# Mutating a nanobody against a YchJ family protein

The target was a YchJ family protein from Actinomycetes, possibly a single domain of it. Every structure and outcome here was computed, and none was measured.

Target sequence: MPATTAEALMRSRFTAYVLGDEDHLFRSWHPRTRPPGPYCHPGTRWTRLEIHEVVEAGAPTGAGLPGPGEAIVDFTAHCTTSDMRGRPVGDALHERSLFRRRGGRWVYVEAVGDDSRGRRG

Starting nanobody: QVQLQESGGGLVQAGGSLRLSCTTSGLTSSIRELSWFRQAPGEEREFVGAIYLLVGSTDYADSVKGRFTISRDNAKNTFYLQMNSLKTEDTAVYYCAARAMGSTFGLLFVDYWGQGTQVTVSS

Computed backbone of the complex, before any changes:
């Protein structure tokens, strides 16, 4: 089911990570940026998604913003995983994610900006 | 994909201080956890301390709390163990280690280990 907005796609992708729905993650990922699978790991349980901002083409905004057919979703995803000693630890991924319309549907492209996966840690 | 290189080990007098360095290279943006472990002859490798990079928190073994401190210099891709008030019991090979994530939400963790650096604390 194609999402009608980038935010809706982001929420559906988070649910796919919660449920282990590899097919949804694969099909909703831009082919040029899609990593090889698998995408879901049984040792990590995603627990909460916070969406901070959605920026879409057509909003009055400054430089470095998404172009036509693009959107940025700024979010924090929370999880429980394990450390090198095997102990349960809480973790969170903060990302600004680029989404793009492709063939009449939204797909996830990549993280953007200066925030890497390890920057908040 | 991630390479770790320790330095700064050596001989130090009890009560003294030493700073170990661990330089990280390769796919360093994927690292989620950086840690120090140590191993004395005939003993199992034991945890010393860790920093959890997304949250920014640290944890230390009880035997080193208050004496050892982990810090980072992101501009140099270097992670440190400052060891103060050293005791002969701290004599060991010290290893830096990293747990790296294999994809964005992805959950394949790969653990990487340095070669180790000797710390010898004399009385």
């Amino acid at each position: 089911m194609p999402a009608t907005t980038a935010e809706a796609l982001m929420r559906s992708r988070f649910t796919a990570y919660v449920l282990g729905d590899e097919d949804h993650l694969f099909r909703s990922w831009h082919p040029r940026t899609r990593p090889p699978g698998p995408y879901c790991h049984p040792g990590t349980r995603w627990t909460r998604l916070e969406i901070h901002e959605v920026v879409e083409a057509g909003a009055p905004t400054g430089a470095g913003l998404p172009g036509p057919g693009e959107a940025i979703v700024d979010f924090t995803a929370h999880c429980t995983t394990s450390d090198m000693r095997g102990r349960p630890v809480g973790d969170a991924l903060h990302e600004r994610s680029l989404f793009r319309r492709r063939g009449g549907r939204w797909v996830y492209v990549e993280a953007v900006g200066d925030d890497s996966r390890g920057r908040r840690g | 994909q991630v390479q770790l290189q320790e330095s700064g080990g050596g001989l130090v007098q009890a009560g003294g201080s030493l700073r170990l360095s661990c330089t990280t290279s390769g796919l360093t943006s994927s690292i989620r956890e950086l840690s120090w472990f140590r191993q004395a002859p005939g003993e199992e490798r034991e945890f010393v301390g860790a920093i959890y990079l997304l949250v920014g928190s640290t944890d230390y073994a009880d035997s080193v709390k208050g004496r050892f401190t982990i810090s980072r210099d992101n501009a140099k891709n270097t992670f440190y163990l400052q060891m103060n008030s050293l005791k002969t019991e701290d004599t060991a090979v010290y290893y830096c280690a990293a747990r790296a994530m294999g994809s964005t939400f992805g959950l394949l963790f790969v653990d990487y280990w340095g070669q180790g650096t000797q710390v010898t604390v004399s009385s």

Numbering runs sequentially along each chain, without an antibody scheme.

In the starting model, binder F105 in CDR3 sat in a hydrophobic pocket formed by target helix residues M10, F14 and Y17 and strand residues W46, F75, A77 and L93. Binder E33, F37, A97, R99, D111 and W113 surrounded target loop residue M84. Salt bridges joined binder R32 to target D91, and binder D59 to target R85 and R87. This design was the first lead.

## 1. L107->T

After L107->T, the predicted affinity was about the same, and the current lead stayed. The CDR3 leucine had rested against target W46, whereas the smaller, polar threonine found no lasting partner. That hydrophobic contact appeared dispensable.

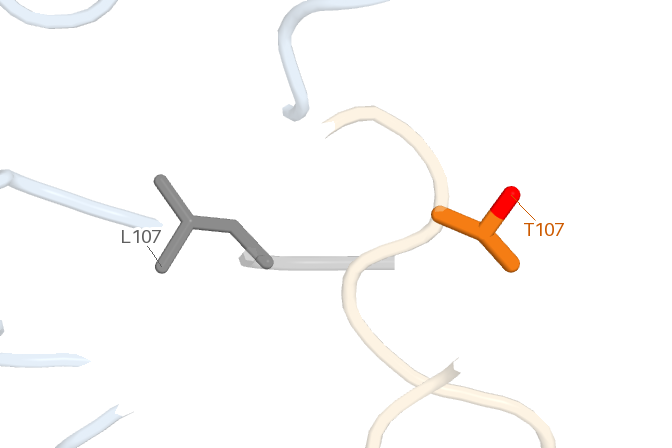
L107->T, with the old binder laid onto the new pose and no target residue near enough to draw (throughout, old side chains are gray, new ones orange and target residues blue). Only one of the repeated predictions is pictured each time, with dashes for its possible hydrogen bonds; the discussion ignores those that don't recur across predictions.

## 2. A98->F

Against the current lead, A98->F was predicted to leave binding essentially unchanged, and it was not kept. Both side chains at this CDR3 position only grazed target M84, while binder F37 lost its contact with that methionine. The added ring found little to grip.

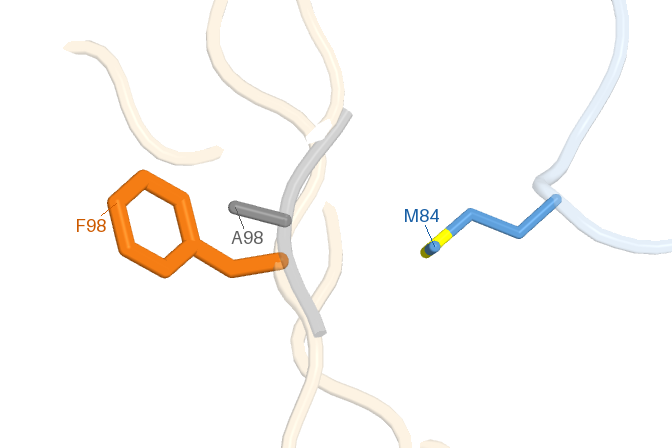
A98->F beside target M84.

## 3. R32->I + A98->S

Next to the current lead, the R32->I + A98->S design was predicted to bind worse and was dropped. In CDR1, isoleucine could not reproduce the arginine's salt bridge to target D91, and serine put a hydroxyl near hydrophobic target M84. The design could not be placed reliably, so its contacts were unknown and neither mutation could be singled out.

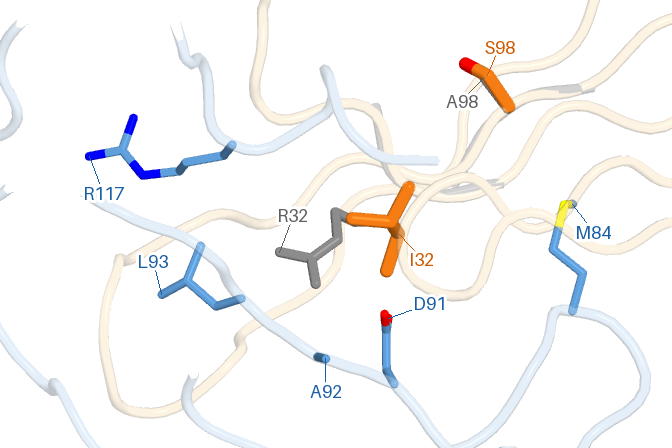
R32->I + A98->S laid onto the earlier design's pose, with target M84, D91, A92, L93 and R117.

## 4. L53->Q

With L53->Q in place, the modelled binding was about as good as the current lead's, which remained in use. Neither leucine nor glutamine made a persistent target contact from this CDR2 position, probably explaining why polarity mattered little.

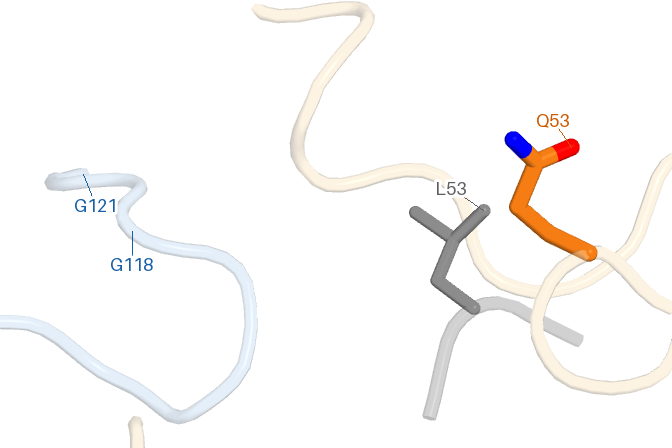
L53->Q with target G118 and G121.

## 5. F105->M

The predicted affinity of the F105->M design came out ahead, and it became the current lead. Methionine gave up target M10 but retained F14, Y17, W46, F75, A77 and L93. Binder T104 gained a contact with target W29 and a hydrogen bond to E95, and binder R32 settled against target D91. A flexible hydrophobic chain may have filled the pocket while letting CDR3 seat more comfortably than a rigid ring did.

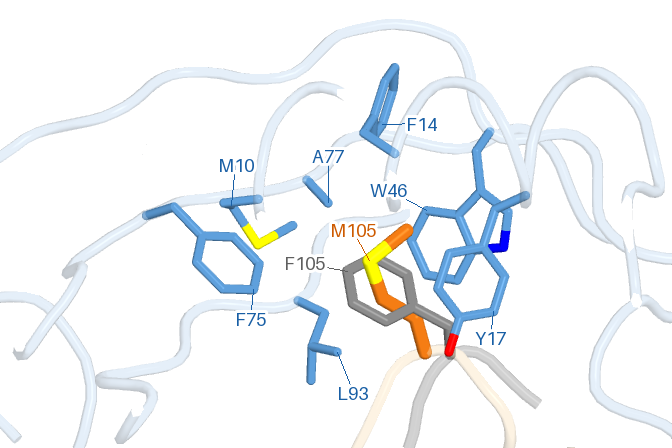
F105->M among target M10, F14, Y17, W46, F75, A77 and L93.

## 6. G106->D

By the model's reckoning, G106->D gave a weaker binder than the current lead, so glycine stayed. Its backbone had hydrogen-bonded to target Y17 and H41. Aspartate kept the H41 bond and leaned on target Y39, but lost the Y17 bond. Binder T104 also lost its contacts with target W29, E95 and Y108, suggesting that this CDR3 loop accommodated the side chain at a cost.

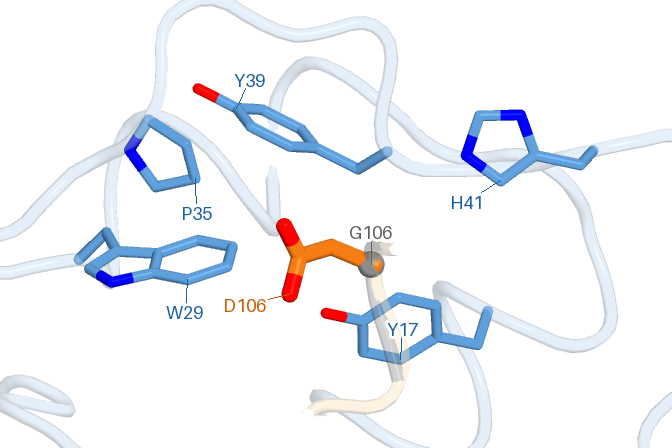
G106->D with target Y17, W29, P35, Y39 and H41.

## 7. F109->P

After F109->P, the computed affinity was higher, and this design took over as the current lead. Phenylalanine had lain against target T81, which proline only brushed, while binder R99 gained a contact with target D83. Proline restricts the backbone, so the benefit may have come from shaping CDR3.

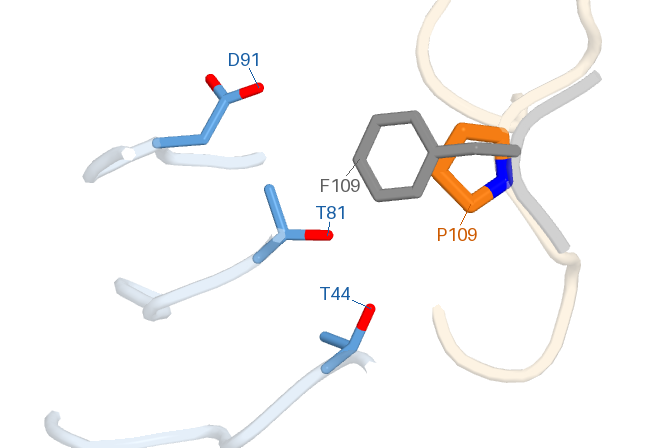
F109->P near target T44, T81 and D91.

## 8. E33->G

Against the current lead, E33->G was predicted to make a much poorer binder and was discarded. The CDR1 glutamate had contacted target D83 and M84 and hydrogen-bonded to the M84 backbone. Glycine scarcely reached M84, and the nanobody adopted a different pose. The glutamate's anchoring role apparently outweighed any repulsion from the like-charged D83.

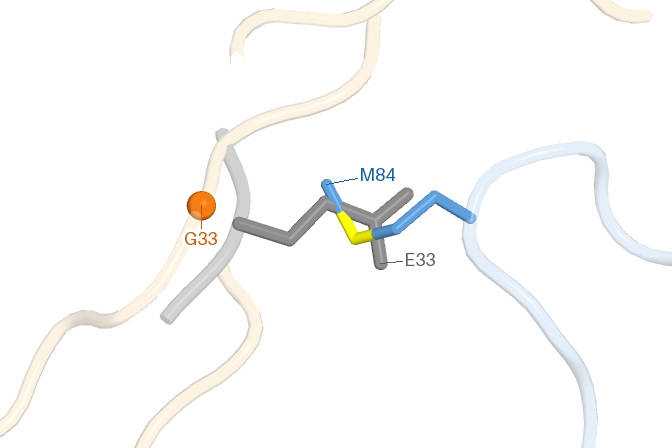
E33->G beside target M84, with the old binder laid onto the new pose.

## 9. D59->E

The D59->E design was predicted to bind about as well as the current lead and was not adopted. Both acids formed salt bridges from CDR2 to target R85 and R87. The long, flexible arginines could presumably accommodate either length.

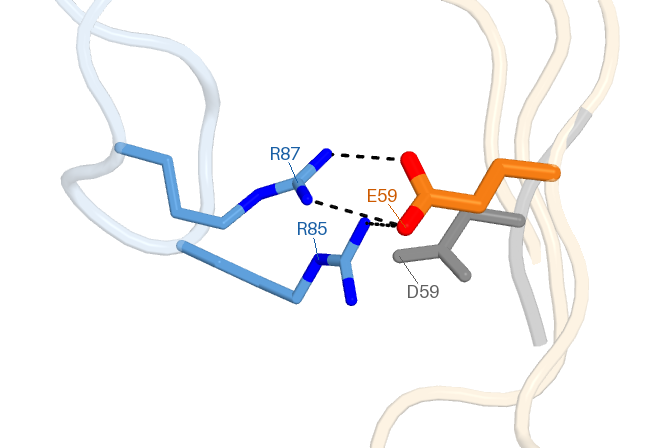
D59->E facing target R85 and R87.

## 10. G106->D

With G106->D in place, now alongside P109, the target was predicted to be engaged far better, and this became the current lead. Glycine had offered a backbone hydrogen bond to target H41. Aspartate preserved it and nestled against target Y17, W29 and Y39, although binder T104 lost its bonds to target E95 and Y108, and binder L107 left target P35.

Only P109 distinguished this design from design 6. The proline may have arranged CDR3 so that aspartate could reach the aromatic patch more fully.

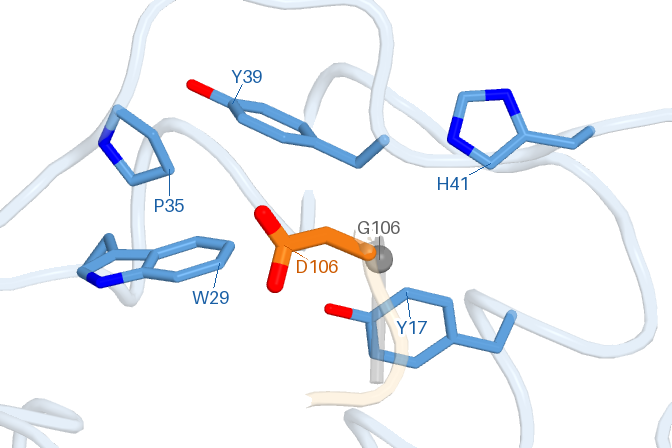
G106->D surrounded by target Y17, W29, P35, Y39 and H41.

## 11. Y52->S

The predicted affinity of the Y52->S design came out roughly even with the current lead, so tyrosine stayed. From CDR2 it had hydrogen-bonded to target D83, R85 and R87 and rested against D83, while serine held no lasting contact. The contacts did not explain this tolerance.

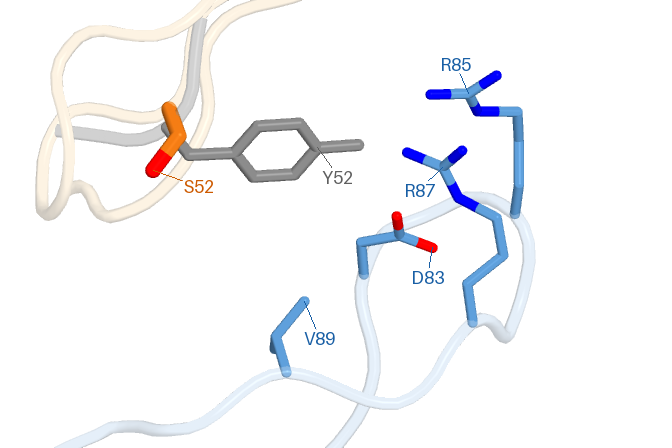
Y52->S with target D83, R85, R87 and V89.

## 12. P109->A

By the model's reckoning, P109->A gave a much weaker binder, and proline was retained. Only a faint contact with target T81 disappeared locally. However, binder M101 shifted from target D91 and A92 to T81, and binder R32 lost its hydrogen bond to the A92 backbone. Together with design 7, this suggested that proline's constraint on the loop mattered more than its small size.

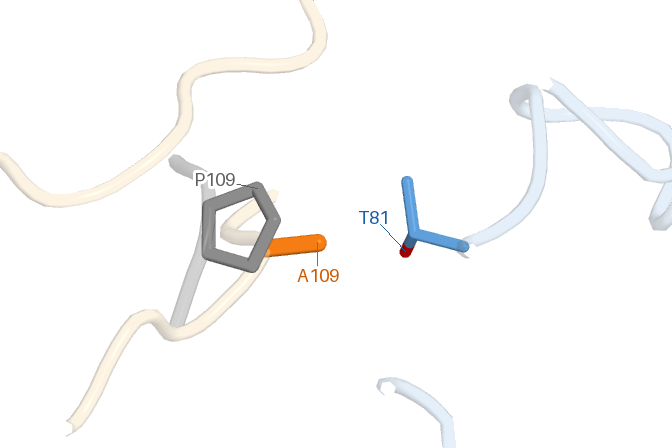
P109->A near target T81.

## 13. G102->H

After G102->H, the predicted affinity was lower, leaving the current lead in place. Both residues merely skimmed target L93, and binder M101 lost its contact with target A92. This stretch of CDR3 may have needed glycine's compactness or backbone freedom.

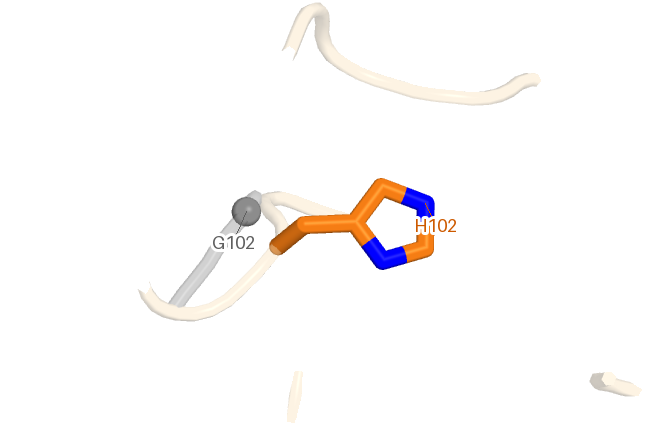
G102->H, with no target residue near enough to draw.

## 14. T104->I + D106->E

Against the current lead, T104->I + D106->E was predicted to give a far poorer binder and was set aside. Isoleucine, like threonine, lay lightly against target E95, Y108 and A111, but no longer reached L93. Glutamate kept target W29 and Y39 while losing Y17 and the backbone bond to H41. Binder M101 also left target D91 and A92. The longer acid may have displaced CDR3, though neither mutation was tested alone.

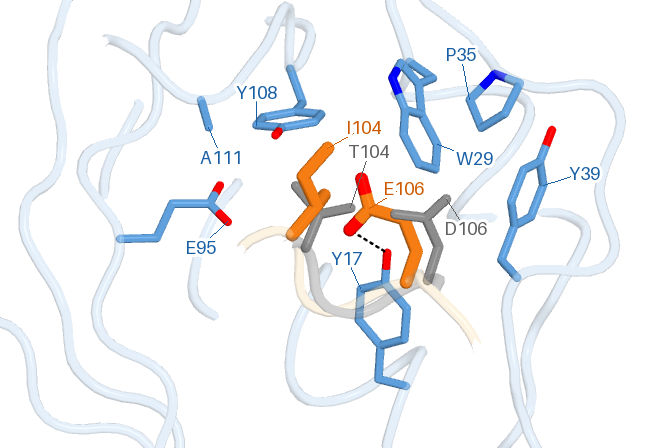
T104->I + D106->E with target Y17, W29, P35, Y39, E95, Y108 and A111.

## 15. R32->V + S103->P

The R32->V + S103->P design was predicted to bind better than the current lead and replaced it. Valine still rested against target D91, without the arginine's salt bridge or its bond to the A92 backbone. Proline kept serine's light contact with target L93 and E95 and also brushed A111. Binder Y52 and L54 gained target V89 and A92, respectively, and binder R99 traded hydrogen bonds to target S82 and D83 for one to T81. Further stiffening of CDR3 may have helped, but the mutations' effects could not be separated.

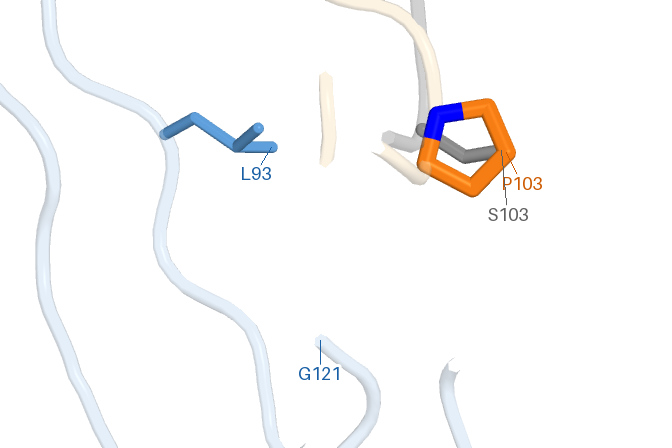
S103->P with target L93 and G121.

## The best design

Design 15 was the best overall, carrying R32->V + S103->P + F105->M + G106->D + F109->P. It was predicted to bind far better than the start, with a confidently modelled interface in which binder R99 formed a salt bridge to target D91.

Final sequence: QVQLQESGGGLVQAGGSLRLSCTTSGLTSSIVELSWFRQAPGEEREFVGAIYLLVGSTDYADSVKGRFTISRDNAKNTFYLQMNSLKTEDTAVYYCAARAMGPTMDLLPVDYWGQGTQVTVSS

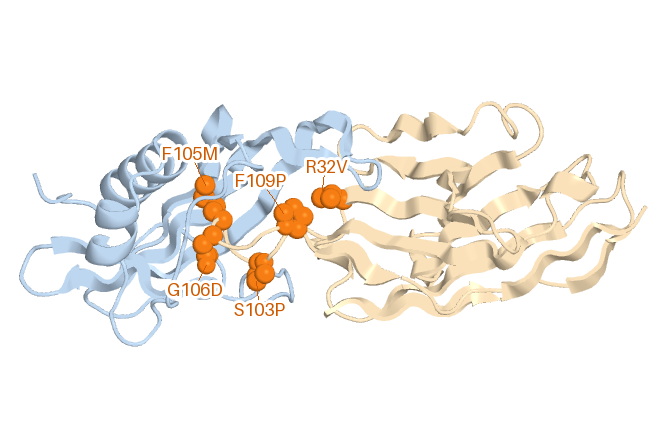
The final complex, with the target pale blue, the binder pale orange and side chains that differ from the start as orange spheres.

## What this target wants

The predictions favored a flexible hydrophobic side chain, methionine, at binder position 105, in the pocket of target F14, Y17, W46, F75 and A77. They favored aspartate at 106 against target Y17, W29 and Y39, but only with proline at 109, apparently to shape CDR3. Around target D83 and M84, they favored keeping binder E33. Either acid at 59 paired with target R85 and R87, and V32 with P103 helped as a pair.

The mutations tried at binder positions 52, 53 and 107, and A98->F, made little predicted difference. The predictions argued against glycine at 33, alanine at 109, histidine at 102, and the combinations R32->I + A98->S and T104->I + D106->E.